A binder for this site on a DUF1330 domain-containing protein from Gordonia sp. must solve a mixed chemical problem. Hydrophobic side chains on strands and helices lie among acids, amides and an arginine, so covering the nonpolar surface also means accommodating the polar groups around it.

The target sequence is: MELCCLIWATQGNAEGATEYEDEVLALLPDYGGEVVARAIGPGLDDMPHETQFLRLPDQQSLDAYLGDPRRLELNDQREELIERTIVYPVRVTGHR

The starting binder, an antibody Fv, is: VH: QVQLQESGPGLVAPSQSLSITCTVSGFSLRAFEMNWVRQPPGKGLEWLGMISSDRDKDYNSALKSRLSISKDNSKSQVFLKMNSLHTDDTARYYCAREGELYQMYWGQGTTVTVSS VL: DIVLTQSPASLSASVGETVTITCRASGNIHGQLAWYQQKQGKSPQLLVYYNPFLADGVPSRFSGSGSGTQYSLKINSLQPDDFGSYYCQHYGDPTTFGGGTKLEIK

Backbone model:
């Protein structure tokens, strides 16, 4: 399954949000997942700070990743650093 | 390995209270929203309410005054309580886990009959 | 609150036919719609999520379509195992279900 993730950092926390995302994305390989592409921008106006394309084997793998205790330990940090997340399924095309 | 199992009283008298426990395994209640849905015999699905990972709650507005949802993360249990039962509350009661992509895993459900 | 209106309420069709079930939302739901199949005596099973994506293990003869307020579930080459009830659901605030469509195989 392929996902698009849009992430908005809280005001003044773009760097911290990126560091949080570094940490949680590093867990993906444990679930057979990968970061297909990751774009980090300035987060101007209503634009997200990060756009990520992720690939995982199936729904079970996604659910296990989201429920990983190492992610859950970071919930307080996530609440401070991440203003909004949108996740939706996609079909990634192209070969970059 | 994701499993949800409802356990309820089976038969309950009118005016009494209903208590149902949903026991889950294979995932953490700290990561996922849980929903309660019922289905009267031969009828459609009716959403009752939800409890989020952070314990925020929402209820079906028509039933809100009679419903209470709570959970115990350490026991992996979600609880539904409904007061002031009527025979129209006879239904199969489900708990369901909702993921980020609206994908739901449903329990088998437990039948509750409200009868004298 | 979003109201979902399914049609038809019941439908009879023969094995091998193609059927279409519709779900109309009272407002734009931006594809945030799922379809479930429920066989008698069983819990609902996910067919389509975040329209039009198929759930794991669902045969490709099932397909979701639509956008905005109009959504459809299509079943190509109807099989005997497709008998049952079908529900659409919007994952809004609050979550809402369509009234259901009962599919009977002739």
């Amino acid at each position: 399954m392929e996902l698009c993730c849009l992430i908005w950092a809280t005001q003044g926390n773009a760097e911290g949000a990126t560091e949080y995302e570094d940490e949680v994305l590093a867990l993906l390989p444990d679930y057979g997942g990968e970061v297909v592409a990751r774009a980090i921008g300035p987060g101007l106006d209503d634009m997200p700070h990060e756009t990520q394309f992720l690939r995982l084997p199936d729904q079970q793998s996604l659910d296990a990743y989201l429920g990983d205790p190492r992610r859950l330990e970071l919930n307080d940090q996530r609440e401070e650093l991440i203003e909004r997340t949108i996740v939706y399924p996609v079909r990634v095309t192209g070969h970059r | 390995q994701v499993q949800l199992q409802e356990s309820g009283p089976g038969l309950v008298a009118p005016s009494q209270s209903l208590s149902i426990t949903c026991t889950v395994s294979g995932f953490s209640l700290r990561a996922f929203e849980m929903n309660w849905v019922r289905q009267p015999p031969g009828k459609g699905l009716e959403w009752l309410g939800m409890i989020s990972s952070d314990r925020d709650k929402d209820y079906n507005s028509a039933l809100k005054s009679r419903l209470s949802i709570s959970k115990d993360n350490s026991k992996s249990q979600v609880f539904l309580k409904m007061n002031s039962l009527h025979t129209d509350d006879t239904a199969r009661y489900y708990c369901a886990r909702e993921g980020e992509l609206y994908q739901m895993y449903w329990g088998q459900g437990t039948t509750v009959t409200v009868s004298s | 609150d979003i109201v979902l209106t399914q049609s038809p309420a019941s439908l009879s069709a023969s094995v091998g036919e193609t059927v279409t079930i519709t779900c109309r939302a009272s407002g734009n739901i931006h594809g945030q719609l799922a379809w479930y199949q429920q066989k008698q005596g069983k819990s609902p099973q996910l067919l389509v999520y975040y329209n039009p994506f198929l759930a794991d293990g669902v045969p490709s003869r099932f397909s979701g379509s639509g956008s905005g307020t109009q959504y459809s579930l299509k079943i190509n080459s109807l099989q005997p195992d497709d008998f049952g009830s079908y529900y659409c659901q919007h994952y809004g605030d609050p979550t809402t279900f369509g009234g259901g469509t009962k599919l009977e195989i002739k």

Binder residues are marked HC (heavy chain) or LC (light chain), and unmarked residues belong to the target. Numbering runs sequentially along each chain rather than by an antibody scheme. Every structure and binding outcome here is computed, not measured.

At the start, HC Phe32 rests on the target's helical Asp63 and Leu66, and HC Arg97 forms a salt bridge with Asp63. HC Leu101 and the aromatic LC Tyr49, LC Tyr50 and LC Phe53 cover the strand surface around Tyr88 and Pro89. Each round builds on the running best, initially this design.

## Round 1: HC 100 and LC 50

The sequence containing HC glutamate 100 to aspartate and LC tyrosine 50 to leucine is predicted to bind far more loosely. Originally, HC Glu100 lies against Leu66 and LC Tyr50 against Tyr88 and Pro89. The variant has no reliable pose, so its contacts cannot be read. Losing the broad tyrosine ring may matter, but the two effects cannot be separated.

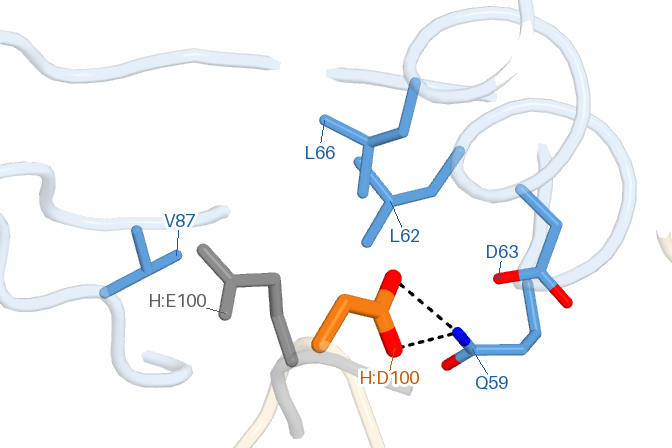
HC glutamate 100 to aspartate near Leu66 and Val87, with the old side chain in gray, the new one in orange and target residues in blue. Each close-up shows one of several predicted models, with close polar atoms joined by dashes; the description keeps to bonds found in a majority of the models.

## Round 2: HC 31 and HC 32

With HC alanine 31 to glycine and HC phenylalanine 32 to tyrosine, predicted affinity declines steeply. HC Ala31 only grazes the target, whereas HC Phe32 sits on Asp63 and Leu66. Again the model finds no convincing placement. Glycine could loosen the loop, or the added hydroxyl could fit poorly against the helix.

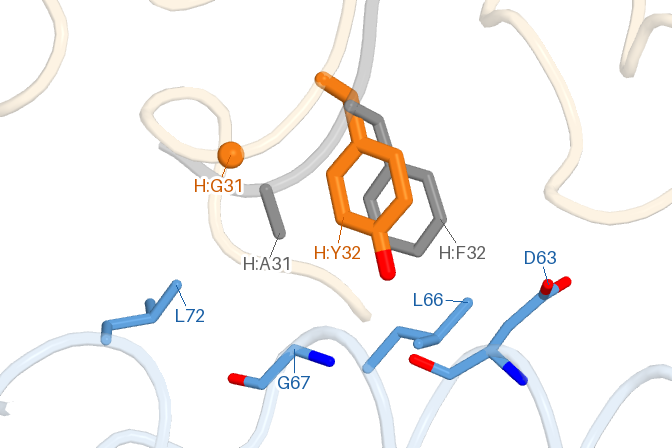
HC alanine 31 to glycine and HC phenylalanine 32 to tyrosine, laid onto the earlier pose beside Asp63, Leu66, Gly67 and Leu72.

## Round 3: HC 102 and LC 52

Introduced together, HC tyrosine 102 to asparagine and LC proline 52 to glutamate give improved predicted affinity. HC 102 makes no lasting contact in either form. LC Pro52 makes none either, but the glutamate forms a salt bridge and a backbone hydrogen bond with Arg91, and LC Phe53 now also leans on that arginine. Charge pairing is a plausible source of the gain, though it is not tested alone. This variant becomes the running best.

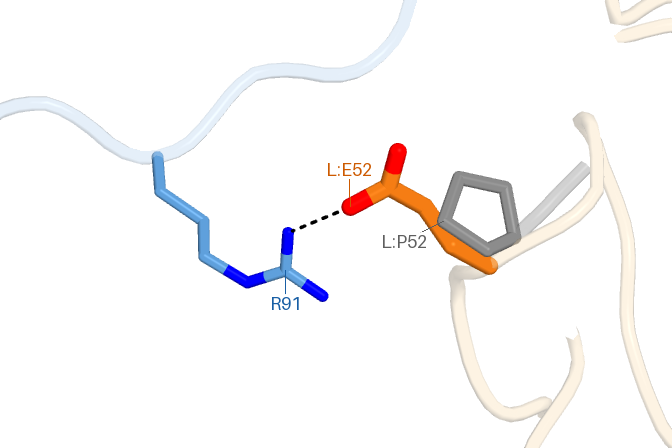
LC proline 52 to glutamate beside Arg91.

## Round 4: HC 99 and HC 103

Next to the running best, the variant with HC glycine 99 to asparagine and HC glutamine 103 to isoleucine is expected to bind better. Where glycine had no steady contact, HC Asn99 hydrogen-bonds to Asp63, a natural partner for an amide donor. Isoleucine gives up the glutamine's hydrogen bond to Gln59, but HC Asn102 takes over that role and HC Met104 settles against Gln59. The reorganized loop apparently outweighs HC Glu100 leaving Leu66. Both substitutions are carried forward.

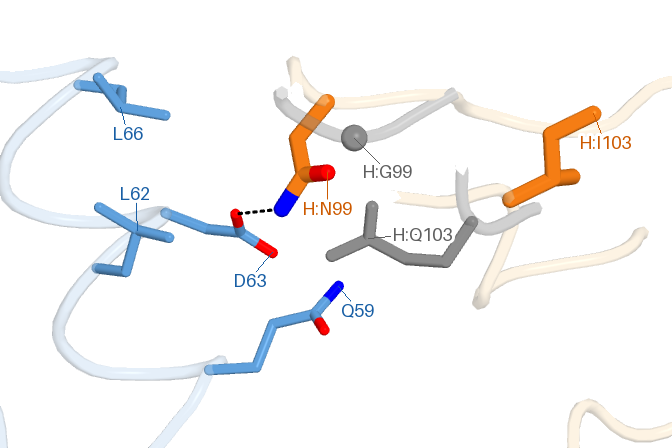
HC glycine 99 to asparagine and HC glutamine 103 to isoleucine near Gln59 and Asp63.

## Round 5: HC 100 and HC 105

HC glutamate 100 to aspartate with HC tyrosine 105 to arginine is predicted to leave binding about unchanged. The aspartate keeps the glutamate's contact with Val87 and adds Leu66, while the arginine finds no steady partner, even in Asp63, which the tyrosine brushed. HC Ile103 meets Gln59 as HC Asn102 and HC Met104 let go. The running best stays. Tolerance of aspartate here points toward LC Leu50 as the trouble in round 1, although the background differs.

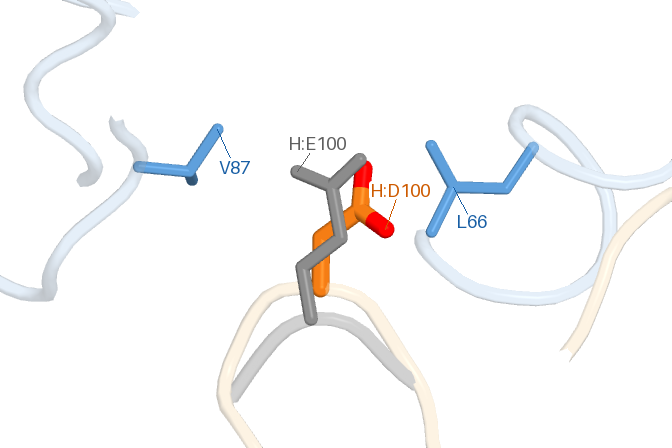
HC glutamate 100 to aspartate beside Leu66 and Val87.

## Round 6: HC 99 and HC 102

Once HC asparagine 99 to threonine and HC asparagine 102 to glycine are introduced, the design becomes a weaker binder in the model. The hydrogen bonds to Asp63 and Gln59 both disappear, probably because threonine reaches less far and glycine has no side chain. HC Phe32 also slips off Leu66, and HC Met104 off Gln59. The asparagines stay.

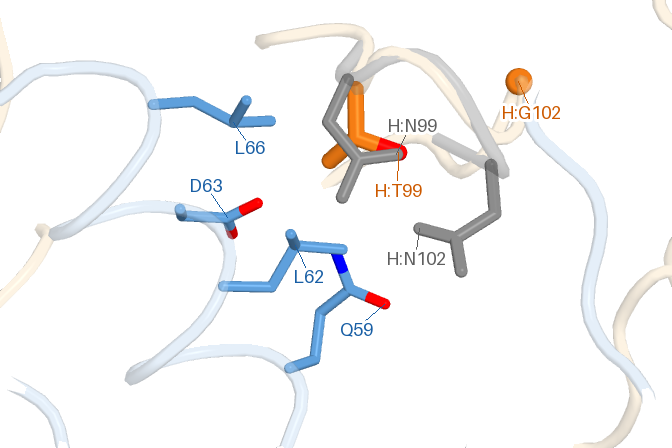
HC asparagine 99 to threonine and HC asparagine 102 to glycine near Gln59 and Asp63.

## Round 7: HC 28 and LC 49

The sequence containing HC serine 28 to threonine and LC tyrosine 49 to phenylalanine binds with about the same computed tightness. Threonine turns a glancing touch on Leu72 into real packing, but HC Arg30 loses its hydrogen bond to that residue's backbone. Phenylalanine covers Pro89 as tyrosine does, suggesting that the hydroxyl is dispensable. Neither substitution is kept.

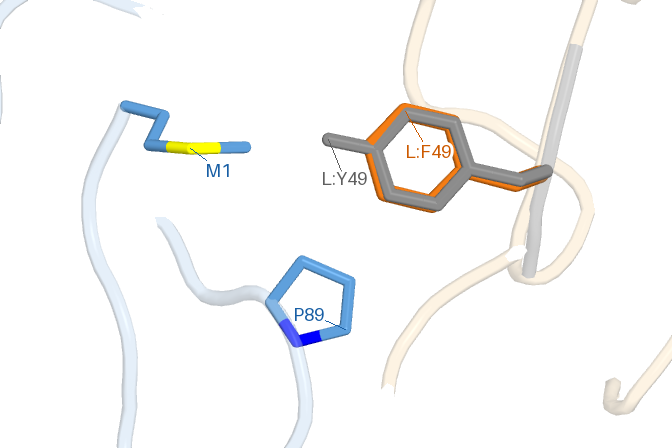
LC tyrosine 49 to phenylalanine near Met1 and Pro89.

## Round 8: HC 32 and HC 101

For HC phenylalanine 32 to tyrosine with HC leucine 101 to phenylalanine, modelled affinity falls sharply. HC Phe101 extends the leucine's contacts with Leu3, Leu62, Val87 and Tyr88 to Met1 and Pro89. HC Tyr32 hydrogen-bonds to the Asp63 backbone but leaves Leu66. Meanwhile HC Arg30 loses Leu72, and HC Asn102 its bond to Gln59. The bulkier pair may displace its neighbors, so extra local contact need not mean a better fit.

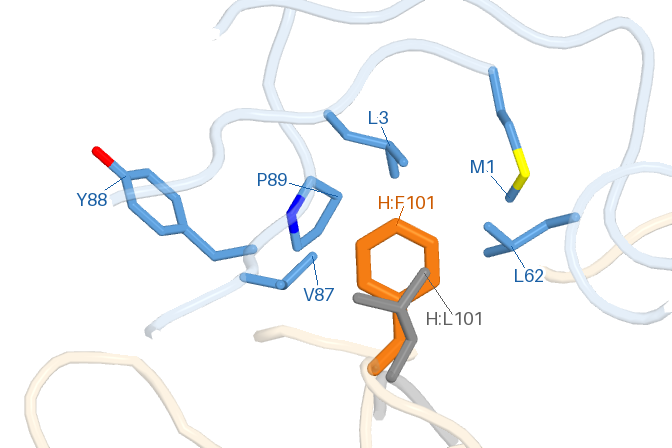
HC leucine 101 to phenylalanine among Met1, Leu3, Leu62, Val87, Tyr88 and Pro89.

## Round 9: HC 31 and HC 101

HC alanine 31 to valine and HC leucine 101 to glutamate severely compromise predicted affinity. Valine gains packing on Leu66. Glutamate keeps Leu3 and hydrogen-bonds to Gln59, but gives up Leu62, Val87 and Tyr88, while HC Arg30 and HC Asn102 again lose their partners. A carboxylate is costly to strip of water, which likely makes it a poor occupant of this hydrophobic patch.

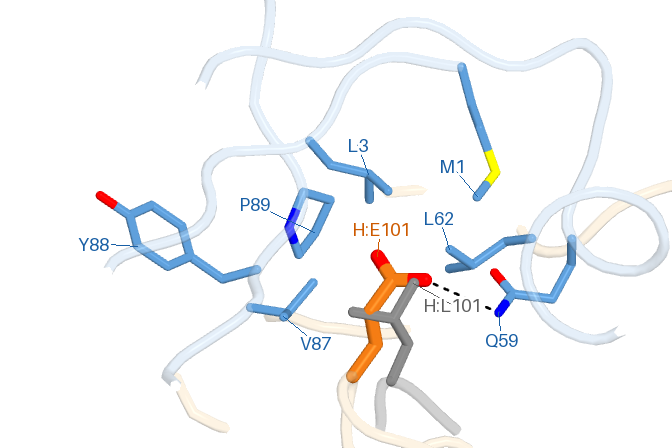
HC leucine 101 to glutamate near Leu3, Gln59, Leu62, Val87 and Tyr88.

## Round 10: LC 50 and LC 53

Compared with the running best, the variant with LC tyrosine 50 to tryptophan and LC phenylalanine 53 to leucine is predicted to bind worse. Tryptophan keeps Tyr88 and Pro89, but leucine holds only Pro89, releasing Val90 and Arg91. LC Tyr49 comes off Pro89, and the salt bridge from LC Glu52 to Arg91 breaks. The phenyl ring may help position that arginine, though crowding by tryptophan could also contribute.

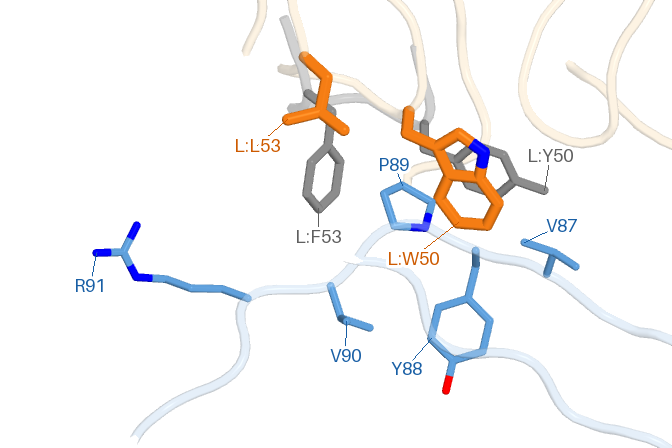
LC tyrosine 50 to tryptophan and LC phenylalanine 53 to leucine along Tyr88, Pro89, Val90 and Arg91.

## Round 11: HC 54 and HC 98

HC aspartate 54 to asparagine with HC glutamate 98 to aspartate is predicted to make a better binder. HC Asp54 holds a negative charge close to Glu79, whereas the similarly sized, neutral asparagine hydrogen-bonds to it. HC 98 has no stable target contact before or after. Trading repulsion for a hydrogen bond is the likelier explanation, and both substitutions enter the running best.

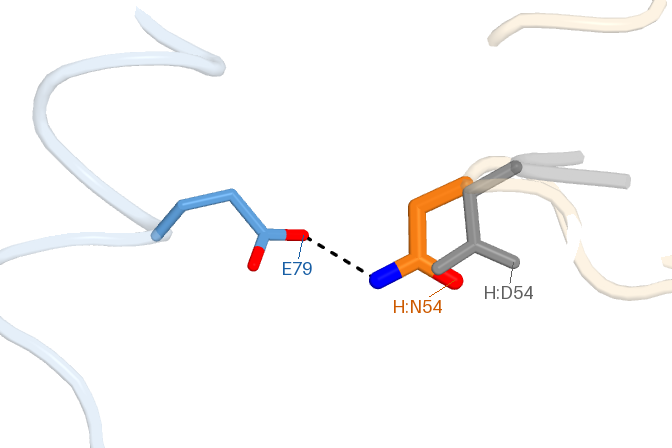
HC aspartate 54 to asparagine beside Glu79.

## Round 12: HC 32 and LC 49

Once HC phenylalanine 32 to valine and LC tyrosine 49 to isoleucine are in place, the binder is expected to be much weaker. Isoleucine still touches Pro89, but valine loses Asp63 and Leu66. HC Arg97 no longer lies against Asp63, and HC Asn102 and HC Met104 release Gln59. With the tyrosine variants, this suggests that HC 32 needs phenylalanine's particular size and nonpolar edge.

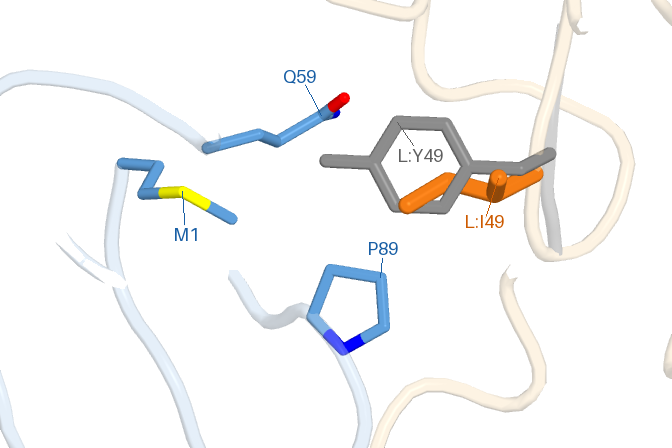
LC tyrosine 49 to isoleucine near Met1, Gln59 and Pro89.

## Round 13: HC 105 and LC 56

The sequence containing HC tyrosine 105 to asparagine and LC aspartate 56 to tyrosine binds far more loosely in the prediction. HC 105 only skims Asp63 either way. LC Tyr56 stays against Asp58 but lacks the aspartate's hydrogen bond to the Gln59 backbone, and HC Asn102 and HC Met104 also lose Gln59. Losing this hold on the helix may outweigh new packing by HC Glu100 and HC Leu101.

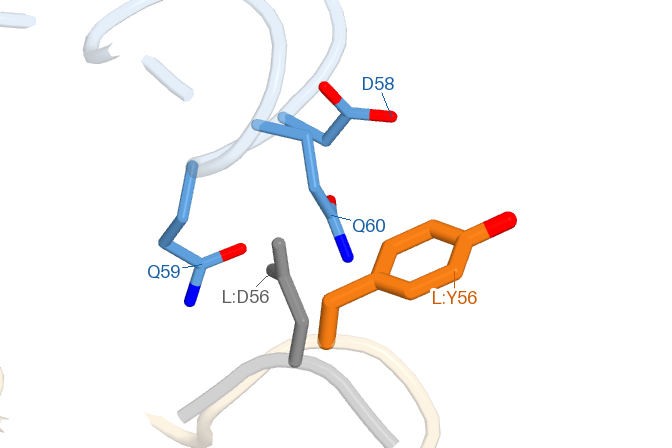
LC aspartate 56 to tyrosine beside Asp58, Gln59 and Gln60.

## Round 14: HC 54 and HC 99

For HC asparagine 54 to serine with HC asparagine 99 to serine, computed affinity drops a long way. The hydrogen bonds to Glu79 and Asp63 dwindle to faint contacts, with no changes evident elsewhere. Serine can donate a hydrogen bond but, like threonine at HC 99 earlier, seems too short to deliver it.

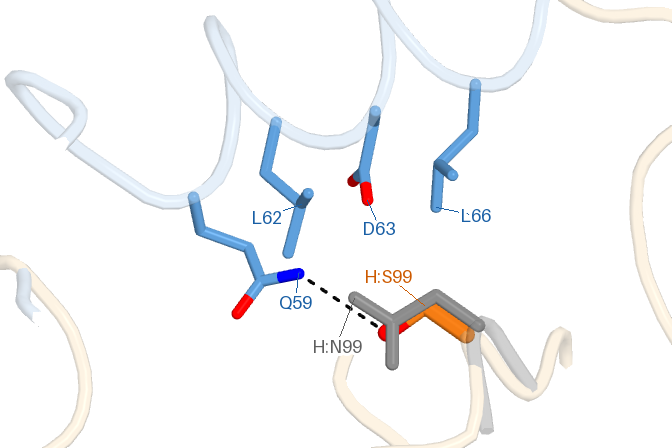
HC asparagine 99 to serine near Gln59 and Asp63.

## Round 15: HC 30 and HC 98

Introduced into the binder, HC arginine 30 to lysine and HC aspartate 98 to glycine give reduced predicted affinity. Arginine lies on Leu72 and hydrogen-bonds to its backbone, while lysine merely brushes Leu72 and Asn75. HC 98 remains without a steady contact, and LC Asp56 gains a bond to the Gln60 backbone. Positive charge alone seems not to replace the broad guanidinium group, although glycine may also loosen its own loop.

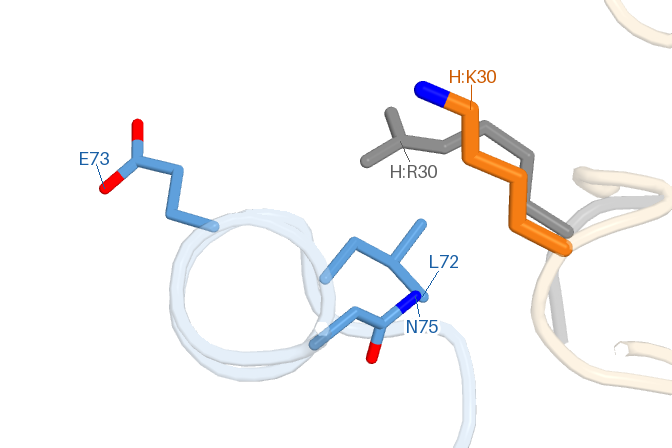
HC arginine 30 to lysine near Leu72, Glu73 and Asn75.

## Round 16: HC 101 and LC 49

Beside the running best, the variant with HC leucine 101 to aspartate and LC tyrosine 49 to asparagine is modelled as binding far worse. The leucine's packing on Leu3, Val87, Tyr88 and Pro89 gives way to marginal contact with Leu62 and Val87, and asparagine scarcely reaches Pro89. Contacts with Asp63, Gln59 and Arg91 also thin out. Small polar groups probably leave this nonpolar surface poorly covered.

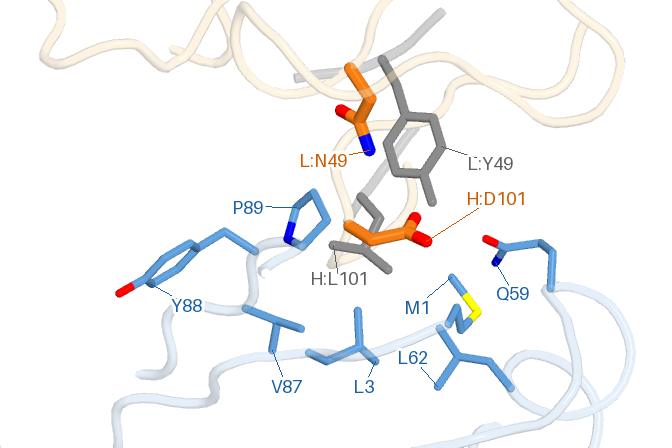
HC leucine 101 to aspartate and LC tyrosine 49 to asparagine near Leu3, Leu62, Val87, Tyr88 and Pro89.

## Round 17: HC 31 and HC 105

HC alanine 31 to methionine with HC tyrosine 105 to glutamate is predicted to leave a much poorer binder. Methionine loses even alanine's light touch on the target. Glutamate brings a negative charge near Asp63, and HC Glu100 now does too. HC Phe32 leaves Asp63 and Leu66, and HC Arg97 stops packing on Asp63. Repulsion, methionine's bulk or both may unseat this part of the interface.

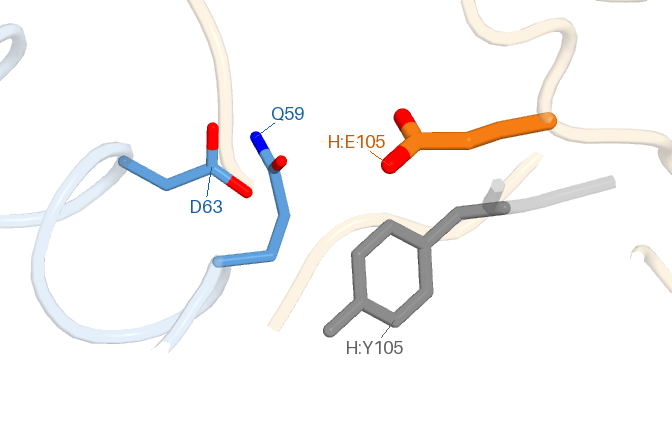
HC tyrosine 105 to glutamate near Gln59 and Asp63.

## What this target wants

The best design overall comes from round 11 and retains the substitutions of rounds 3 and 4. It has a confidently modelled interface and is predicted to bind far better than the start.

Its sequence is: VH: QVQLQESGPGLVAPSQSLSITCTVSGFSLRAFEMNWVRQPPGKGLEWLGMISSNRDKDYNSALKSRLSISKDNSKSQVFLKMNSLHTDDTARYYCARDNELNIMYWGQGTTVTVSS VL: DIVLTQSPASLSASVGETVTITCRASGNIHGQLAWYQQKQGKSPQLLVYYNEFLADGVPSRFSGSGSGTQYSLKINSLQPDDFGSYYCQHYGDPTTFGGGTKLEIK

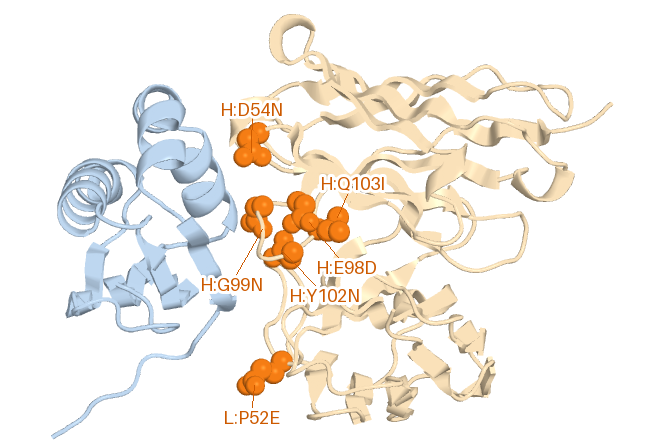
The final complex, with the target in pale blue, the binder in pale orange and side chains that differ from the start as orange spheres.

Because substitutions come in pairs, single-position preferences remain inferences. The predictions favor well-fitted nonpolar coverage: leucine at HC 101 on Leu3, Val87 and Tyr88, phenylalanine at HC 32 against Asp63 and Leu66, and aromatic rings at LC 49, LC 50 and LC 53 around Pro89. LC 49 accepts tyrosine or phenylalanine.

Around that core, they favor polar partners with enough reach. Asparagines at HC 54, HC 99 and HC 102 serve Glu79, Asp63 and Gln59. HC Arg97 pairs with Asp63 and LC Glu52 with Arg91, while HC Arg30 and LC Asp56 bond to the backbone at Leu72 and Gln59.

The predictions disfavor acids at HC 101 or facing Asp63 and Glu79, shortened hydrogen-bond donors, and resized core side chains that gain contacts at their neighbors' expense.